# Side-chain replacements in a minibinder against adenine phosphoribosyltransferase

The target was adenine phosphoribosyltransferase, the purine salvage enzyme that converts adenine to AMP. The site addressed by the binder spanned loops, strands and helices, mixing hydrophobic patches with charged side chains.

Target sequence: MATSEEILEQTIKSTIRDIVDFPEPGIIFKDITPLLKDPQLCKAIVQSITDQLRPLQPDALACLDSRGFWFGLSIAMELGIPMIPIRKKGKLPYETVYEEYALEYGTNTIEMHTDAVQPGCRVAIHDDILATGGTAEATSKLIKKAKGEIIAYSFLIELDFLKGKDKLAPYCTTIQSLINY

Starting binder, a three-helix design of 65 residues: SKNAERRLAVLRRILAFGKKHGQPELIKLAELLIKIIEEGGEFPSEEQFQASLIMAIRFVEDYLN

Predicted structure:
């Protein structure tokens, strides 16, 4: 008999959609947005992540723009903690702190509000996918600048063969993913 | 299935799209996946290849939004 985790994983994987010839002919992408059309599945996802994080007692949930926002607010509400939006530089109003990180063809910059994290704040970081780990690493650096403590990483999907965990391990080794590829 | 040529063809089109439209994260992802396949050690499984296309669409959606 399949466990509830195995059933959830199978349901998520079966919901993923091919987009043929998108954005141009000859390209086929995989789209996970159909998850949002199934409220029962969304509720199961939120509950599963909440149950994984609750024993760790985070003070805040930092969610990465934009796909970390999909379930992030709901998870934070279930935990009774604030959500901290982590966005590309220029998208947050008010005073922000930022972290710039290098890409092969330039740089990316992310930011959060200056008042989002107080020293000693226990932060869990959430996003939809862990691949190479670059954005989550940059978020980790941003939280450390604010003297926050990273107590967990939470993802829907982890691409194990890209070894993104290696980038995150110096900050925290508690990495939770609903499904692994 | 061992369909490395098909996977490379898909990834090279994604790489060309990224270069044409200046999407550095998409370029980086496509180049990494191509390198893994071409260097031949352990190819990603078909499931892992399909999952990487989930990540690739994230960058295209971010670009379009």
């Amino acid at each position: 008999m399949a466990t509830s985790e195995e059933i959830l994983e199978q349901t998520i994987k079966s919901t993923i959609r091919d987009i043929v010839d998108f954005p141009e002919p000859g390209i086929i992408f995989k789209d996970i947005t159909p998850l949002l059309k199934d409220p029962q599945l969304c509720k199961a996802i939120v509950q599963s992540i909440t149950d994984q994080l609750r024993p760790l007692q985070p003070d805040a949930l930092a969610c990465l723009d934009s796909r970390g926002f999909w379930f992030g607010l709901s998870i934070a509400m279930e935990l009774g903690i604030p959500m901290i939006p982590i966005r590309k530089k220029g998208k947050l109003p008010y005073e922000t702190v930022y972290e710039e990180y290098a890409l092969e063809y330039g740089t990316n910059t992310i930011e959060m509000h200056t008042d989002a994290v107080q020293p000693g704040c226990r932060v869990a970081i959430h996003d939809d996918i862990l691949a190479t780990g670059g954005t989550a690493e940059a978020t980790s650096k941003l939280i450390k600048k604010a003297k926050g403590e990273i107590i967990a990483y939470s993802f829907l999907i982890e691409l194990d063969f890209l070894k993104g965990k290696d980038k995150l391990a110096p900050y925290c080794t508690t990495i939770q993913s609903l499904i692994n590829y | 299935s061992k369909n490395a040529e098909r996977r490379l063809a898909v990834l090279r089109r994604i790489l060309a799209f990224g270069k044409k439209h200046g999407q550095p994260e998409l370029i980086k992802l496509a180049e990494l996946l191509i390198k893994i396949i071409e260097e031949g050690g352990e190819f990603p499984s078909e499931e892992q290849f399909q999952a990487s296309l989930i990540m690739a669409i994230r960058f295209v959606e971010d670009y379009l939004n």

All structures and binding outcomes here were predicted computationally, and none came from an assay. Each trial was built on and compared with the parent sequence, the best design up to that point.

## 1. R58A/L64A

In binder helix 3, R58 formed salt bridges with target D127 and D128 and lay against target R67, while L64 contacted target F22. The predictions pointed to a probable loss in affinity, and the parent sequence was kept. No reliable binding geometry emerged. Alanine presumably gave up both charge pairing and hydrophobic contact, but their contributions were not separated.

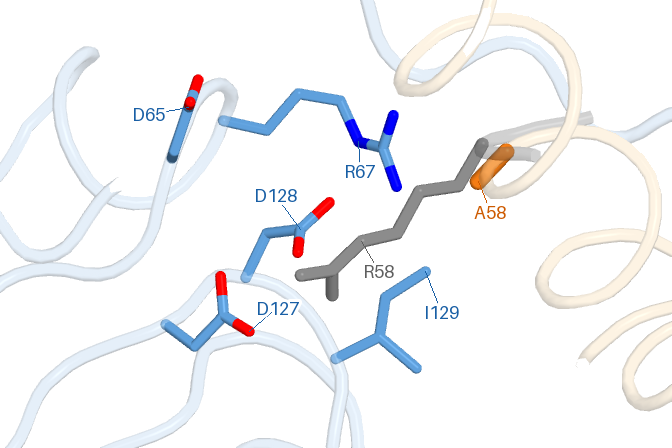
R58A with the old side chain in gray, the new one in orange, and target residues including R67, D127 and D128 in blue. In every panel, a dashed line is a polar contact in that particular model; some don't hold up in repeat predictions, and the text doesn't count them.

## 2. F17Y/K28E

Binder F17, in helix 1, rested on target P23, E24 and I27, while K28, in helix 2, had no persistent partner. With both replacements in place, the modelled binder appeared to outbind the parent sequence and succeeded it.

Y17 kept the same neighbors, and E28 grazed target L103, E104 and T132. Target R67 gained a hydrogen bond to the backbone of binder I54 but lost its salt bridge to binder E61. Tyrosine may suit this partly polar loop, although neither replacement could be credited alone.

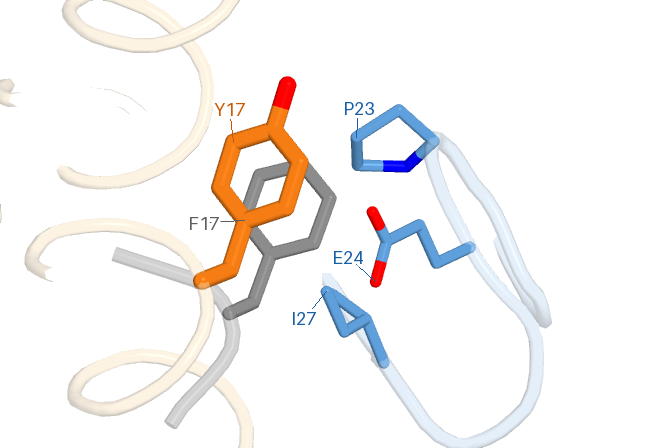
F17Y with target P23, E24 and I27.

## 3. E28W

Binder E28 made only glancing contact with target L103, E104 and T132. The tryptophan variant was expected to bind far more weakly than the parent sequence and was discarded. It could not be placed with confidence, possibly because a bulky indole did not fit between these target segments.

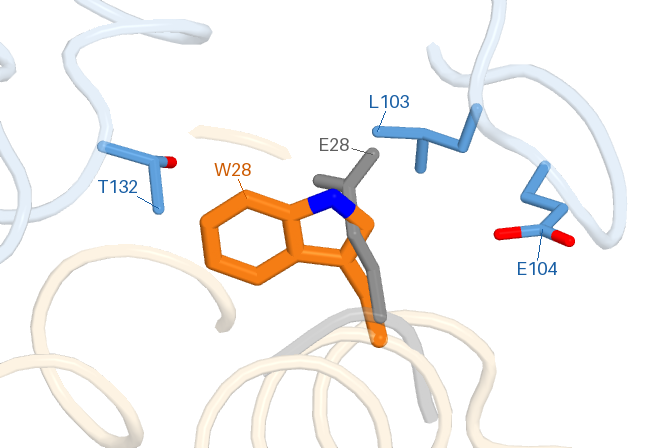
E28W overlaid on the earlier design's pose, with target L103, E104 and T132.

## 4. I14W/M55W

Binder I14, in helix 1, touched target F29, and M55, in helix 3, touched target I129 and A131. Modelling suggested that the pair might render the binder less potent at binding, so it was dropped.

Both tryptophans retained those partners, and W14 also reached target I27. Despite some new contacts elsewhere, binder L53 lost target F29, and binder I54 lost target I32 and R67. The larger rings may have displaced helix 3.

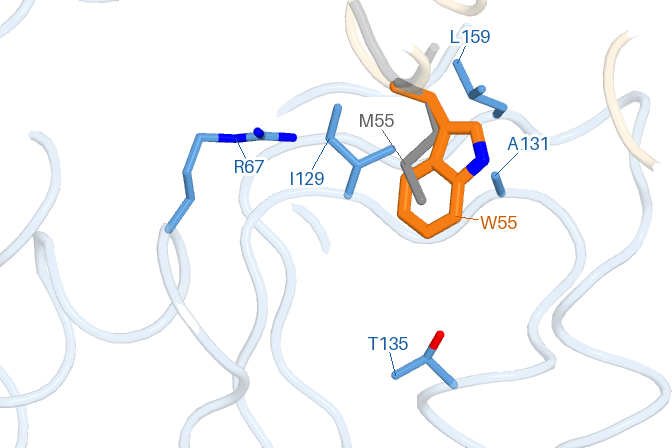
M55W with target residues including I129, A131 and L159.

## 5. V10I/V60Y

Binder V10, in helix 1, lay against target I28, and V60, in helix 3, against target P23 and F29. The computed result indicated a probable large loss in affinity, and neither replacement was kept. The bound arrangement was uncertain. Crowding by tyrosine, much the larger change, was a plausible but unisolated cause.

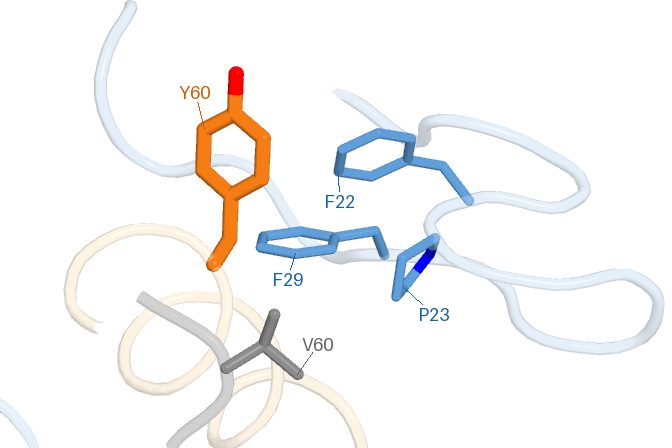
V60Y with target F22, P23 and F29.

## 6. E47K/V60I

In helix 3, binder E47 paired with target K13 and contacted target Y181, while V60 met target P23 and F29. With these replacements, the binder was predicted to underperform the parent sequence, which was retained.

K47 lost the salt bridge and only brushed target Y181. Binder residues 14, 53, 56 and 60 all lost target F29, although binder E61 gained it. Placing lysine near lysine, disturbing the packing around the aromatic ring, or both could have been responsible.

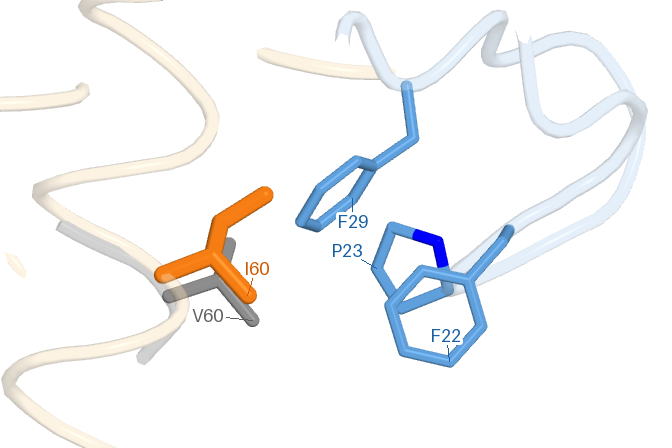
V60I with target F22, P23 and F29.

## 7. Y17A/L29K

Binder Y17 covered target P23, E24 and I27, whereas L29, in helix 2, scarcely reached target L162. Much weaker binding was expected of this variant, and it was set aside. No dependable complex was obtained. Removing the ring probably sacrificed loop packing, and a charge near the target leucine may have added a penalty.

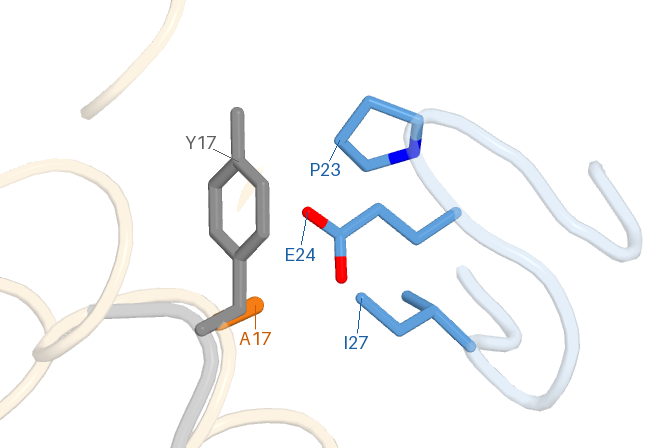
Y17A overlaid on the earlier design's pose, with target P23, E24 and I27.

## 8. I14V/E25R

Binder I14 contacted target F29. In helix 2, E25 formed a salt bridge with target K88, hydrogen-bonded to target Y101 and N108, and leaned on target L103. The replacements were predicted to leave the binder far less potent at binding and were not adopted. Its placement was unresolved. Arginine may have repelled the target lysine and broken the polar network, while valine offered less packing surface.

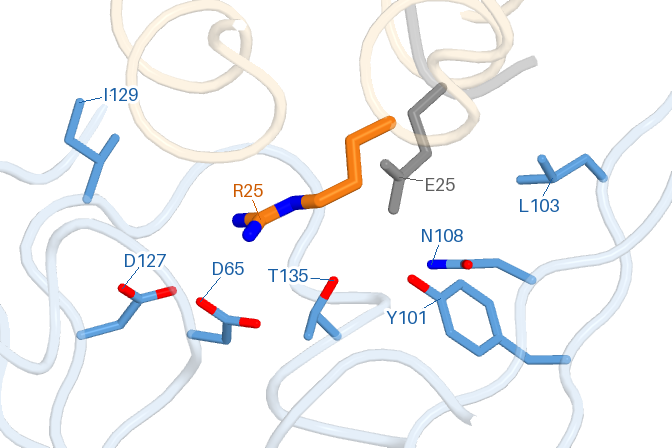
E25R with target residues including Y101, L103 and N108.

## 9. F43M/P44F

Binder F43 and P44, in the loop before helix 3, both rested on target F161. The calculation suggested probably no real difference in affinity, so the parent sequence stood. M43 had no lasting contact, F44 still met target F161, and binder E61 regained its salt bridge with target R67. The new ring may have compensated for the one removed.

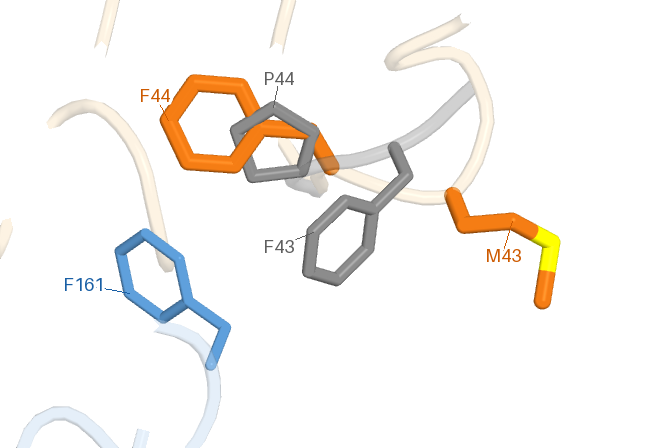
F43M/P44F with target F161.

## 10. Y17Q/R58E

Binder Y17 lay along target P23, E24 and I27, and R58 bridged target D127 and D128 beside the like-charged target R67. With both replaced, the modelled binder fell far short of the parent sequence and was rejected. No credible pose resulted. Glutamate would probably repel the aspartates, outweighing any attraction to the target arginine, though losing the ring at position 17 may also have mattered.

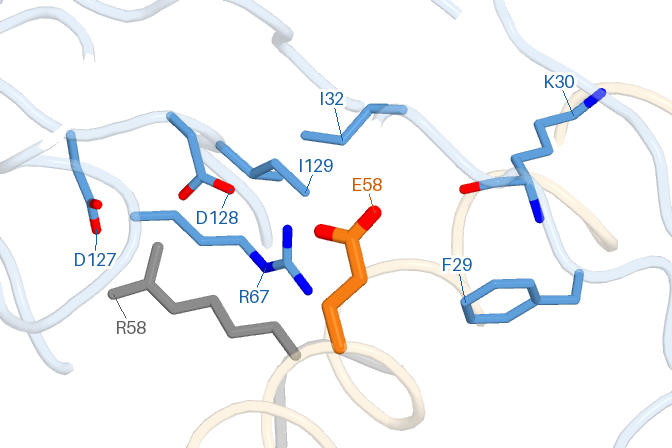
R58E with target residues including R67, D127 and D128.

## 11. E31K/I57Y

Binder E31, in helix 2, sat near the like-charged target E104, and I57, in helix 3, contacted target I19, F22 and F29. The variant was expected to bind more tightly and became the parent sequence.

K31 formed a salt bridge with target E104 and a hydrogen bond with target Y105, while Y57 kept the same hydrophobic partners. Among other shifts, binder E61 paired with target R67. Turning repulsion into attraction and adding an aromatic ring were both plausible contributors.

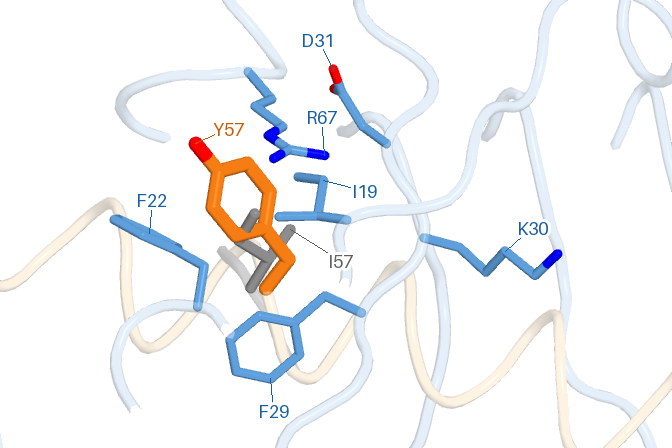
I57Y with target residues including I19, F22 and F29.

## 12. L53Y/A56Y

In helix 3, binder L53 lay along target I28, F29 and K30, sharing a backbone hydrogen bond with the last, and A56 touched target F29. Computation suggested that the tyrosines might make the binder much less potent at binding, and they were discarded. The variant had no well-defined binding mode. Two large rings probably could not fit where the helix approached the target strand so closely.

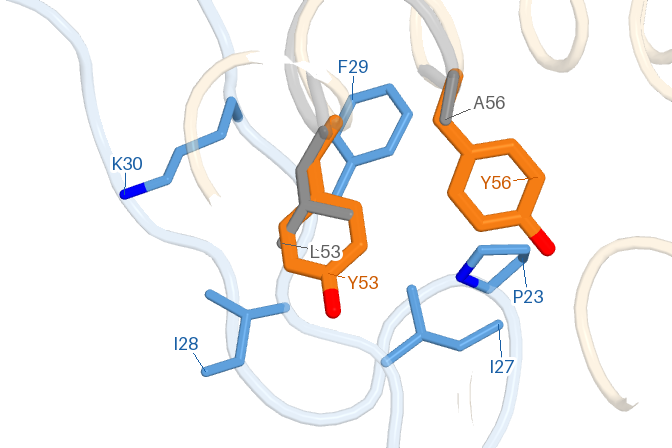
L53Y/A56Y with target residues including I28, F29 and K30.

## 13. P44K

Binder loop residue P44 sat against target F161. The prediction was a probable large drop in affinity, and proline was retained. K44 found no stable partner, and contacts along binder helix 1 shifted. Since phenylalanine had been tolerated here alongside F43M, lost hydrophobic contact seemed a likelier cause than lost proline rigidity.

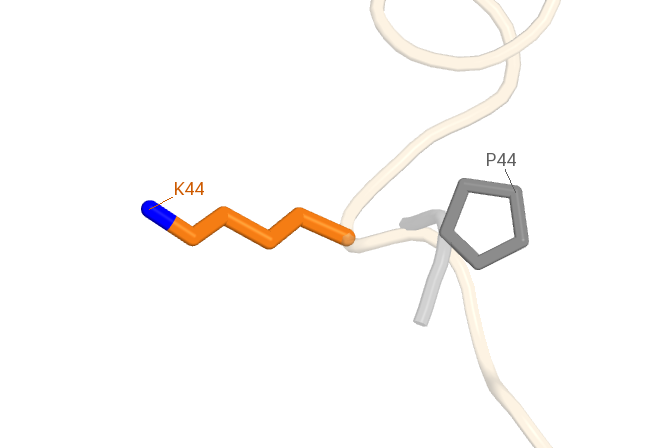
P44K, with the old binder overlaid on the new pose.

## 14. Q23M/E42D

Binder Q23 and E42 occupied loops, and neither consistently touched the target. With both replacements, the binder was predicted to outbind the parent sequence and took its place. Neither new residue engaged the target, and binder I36 lost contact with target F161, so the contacts did not explain the gain.

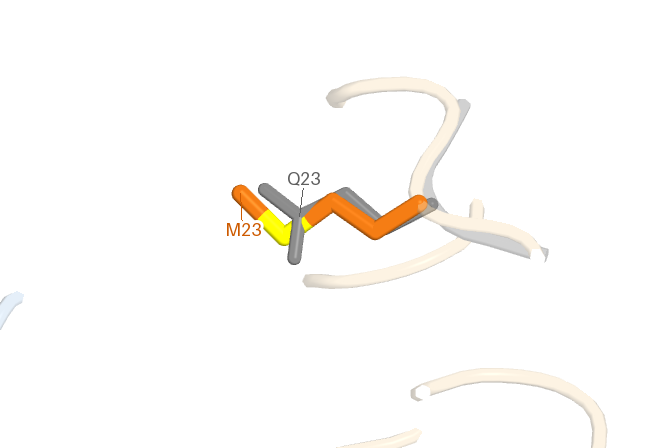
Q23M in close-up, with no target residue near enough to be drawn.

## 15. S52A

Binder S52, in helix 3, lightly touched target L159 and F161. The alanine variant was expected to bind more tightly than the parent sequence and was adopted. Its contacts remained just as light. Alanine may have stabilized the helix or suited the nonpolar surroundings better than a hydroxyl group did.

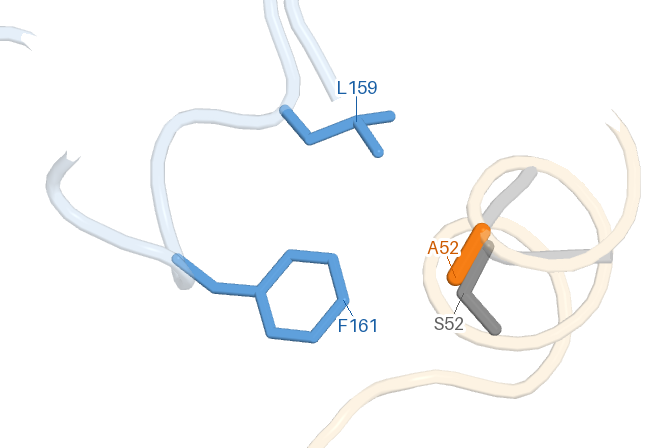
S52A with target L159 and F161.

## Final design and target preferences

The best design carried F17Y/Q23M/K28E/E31K/E42D/S52A/I57Y. It was predicted to bind far better than the starting binder, with a confidently modelled interface.

Final sequence: SKNAERRLAVLRRILAYGKKHGMPELIELAKLLIKIIEEGGDFPSEEQFQAALIMAYRFVEDYLN

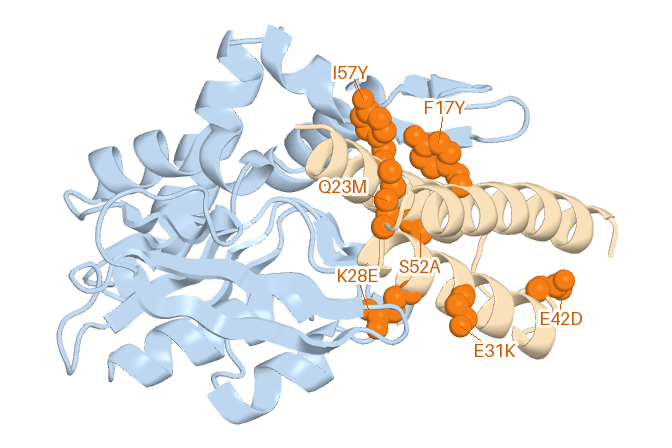
The final complex, with the target pale blue, the binder pale orange and side chains differing from the start as orange spheres.

Binder helix 3 carried much of the modelled interface. The predictions favored R58 opposite target D127 and D128, E47 opposite target K13, and aliphatic L53, A56 and V60 with aromatic Y57 around target F29. Binder I54 and M55 covered target I129, and alanine was preferred to serine at position 52.

Elsewhere, they favored an aromatic residue at binder position 17 against target P23, E24 and I27, glutamate at 25 for target Y101 and N108, lysine at 31 for target E104, and a nonpolar residue at 44 for target F161.

They disfavored tryptophan at binder position 28 and lysine at 44, each tested alone. Paired replacements, which left individual effects less certain, argued against charge reversal at 25, 47 or 58, removal of the ring at 17, and added bulk at 14, 53, 55, 56 or 60.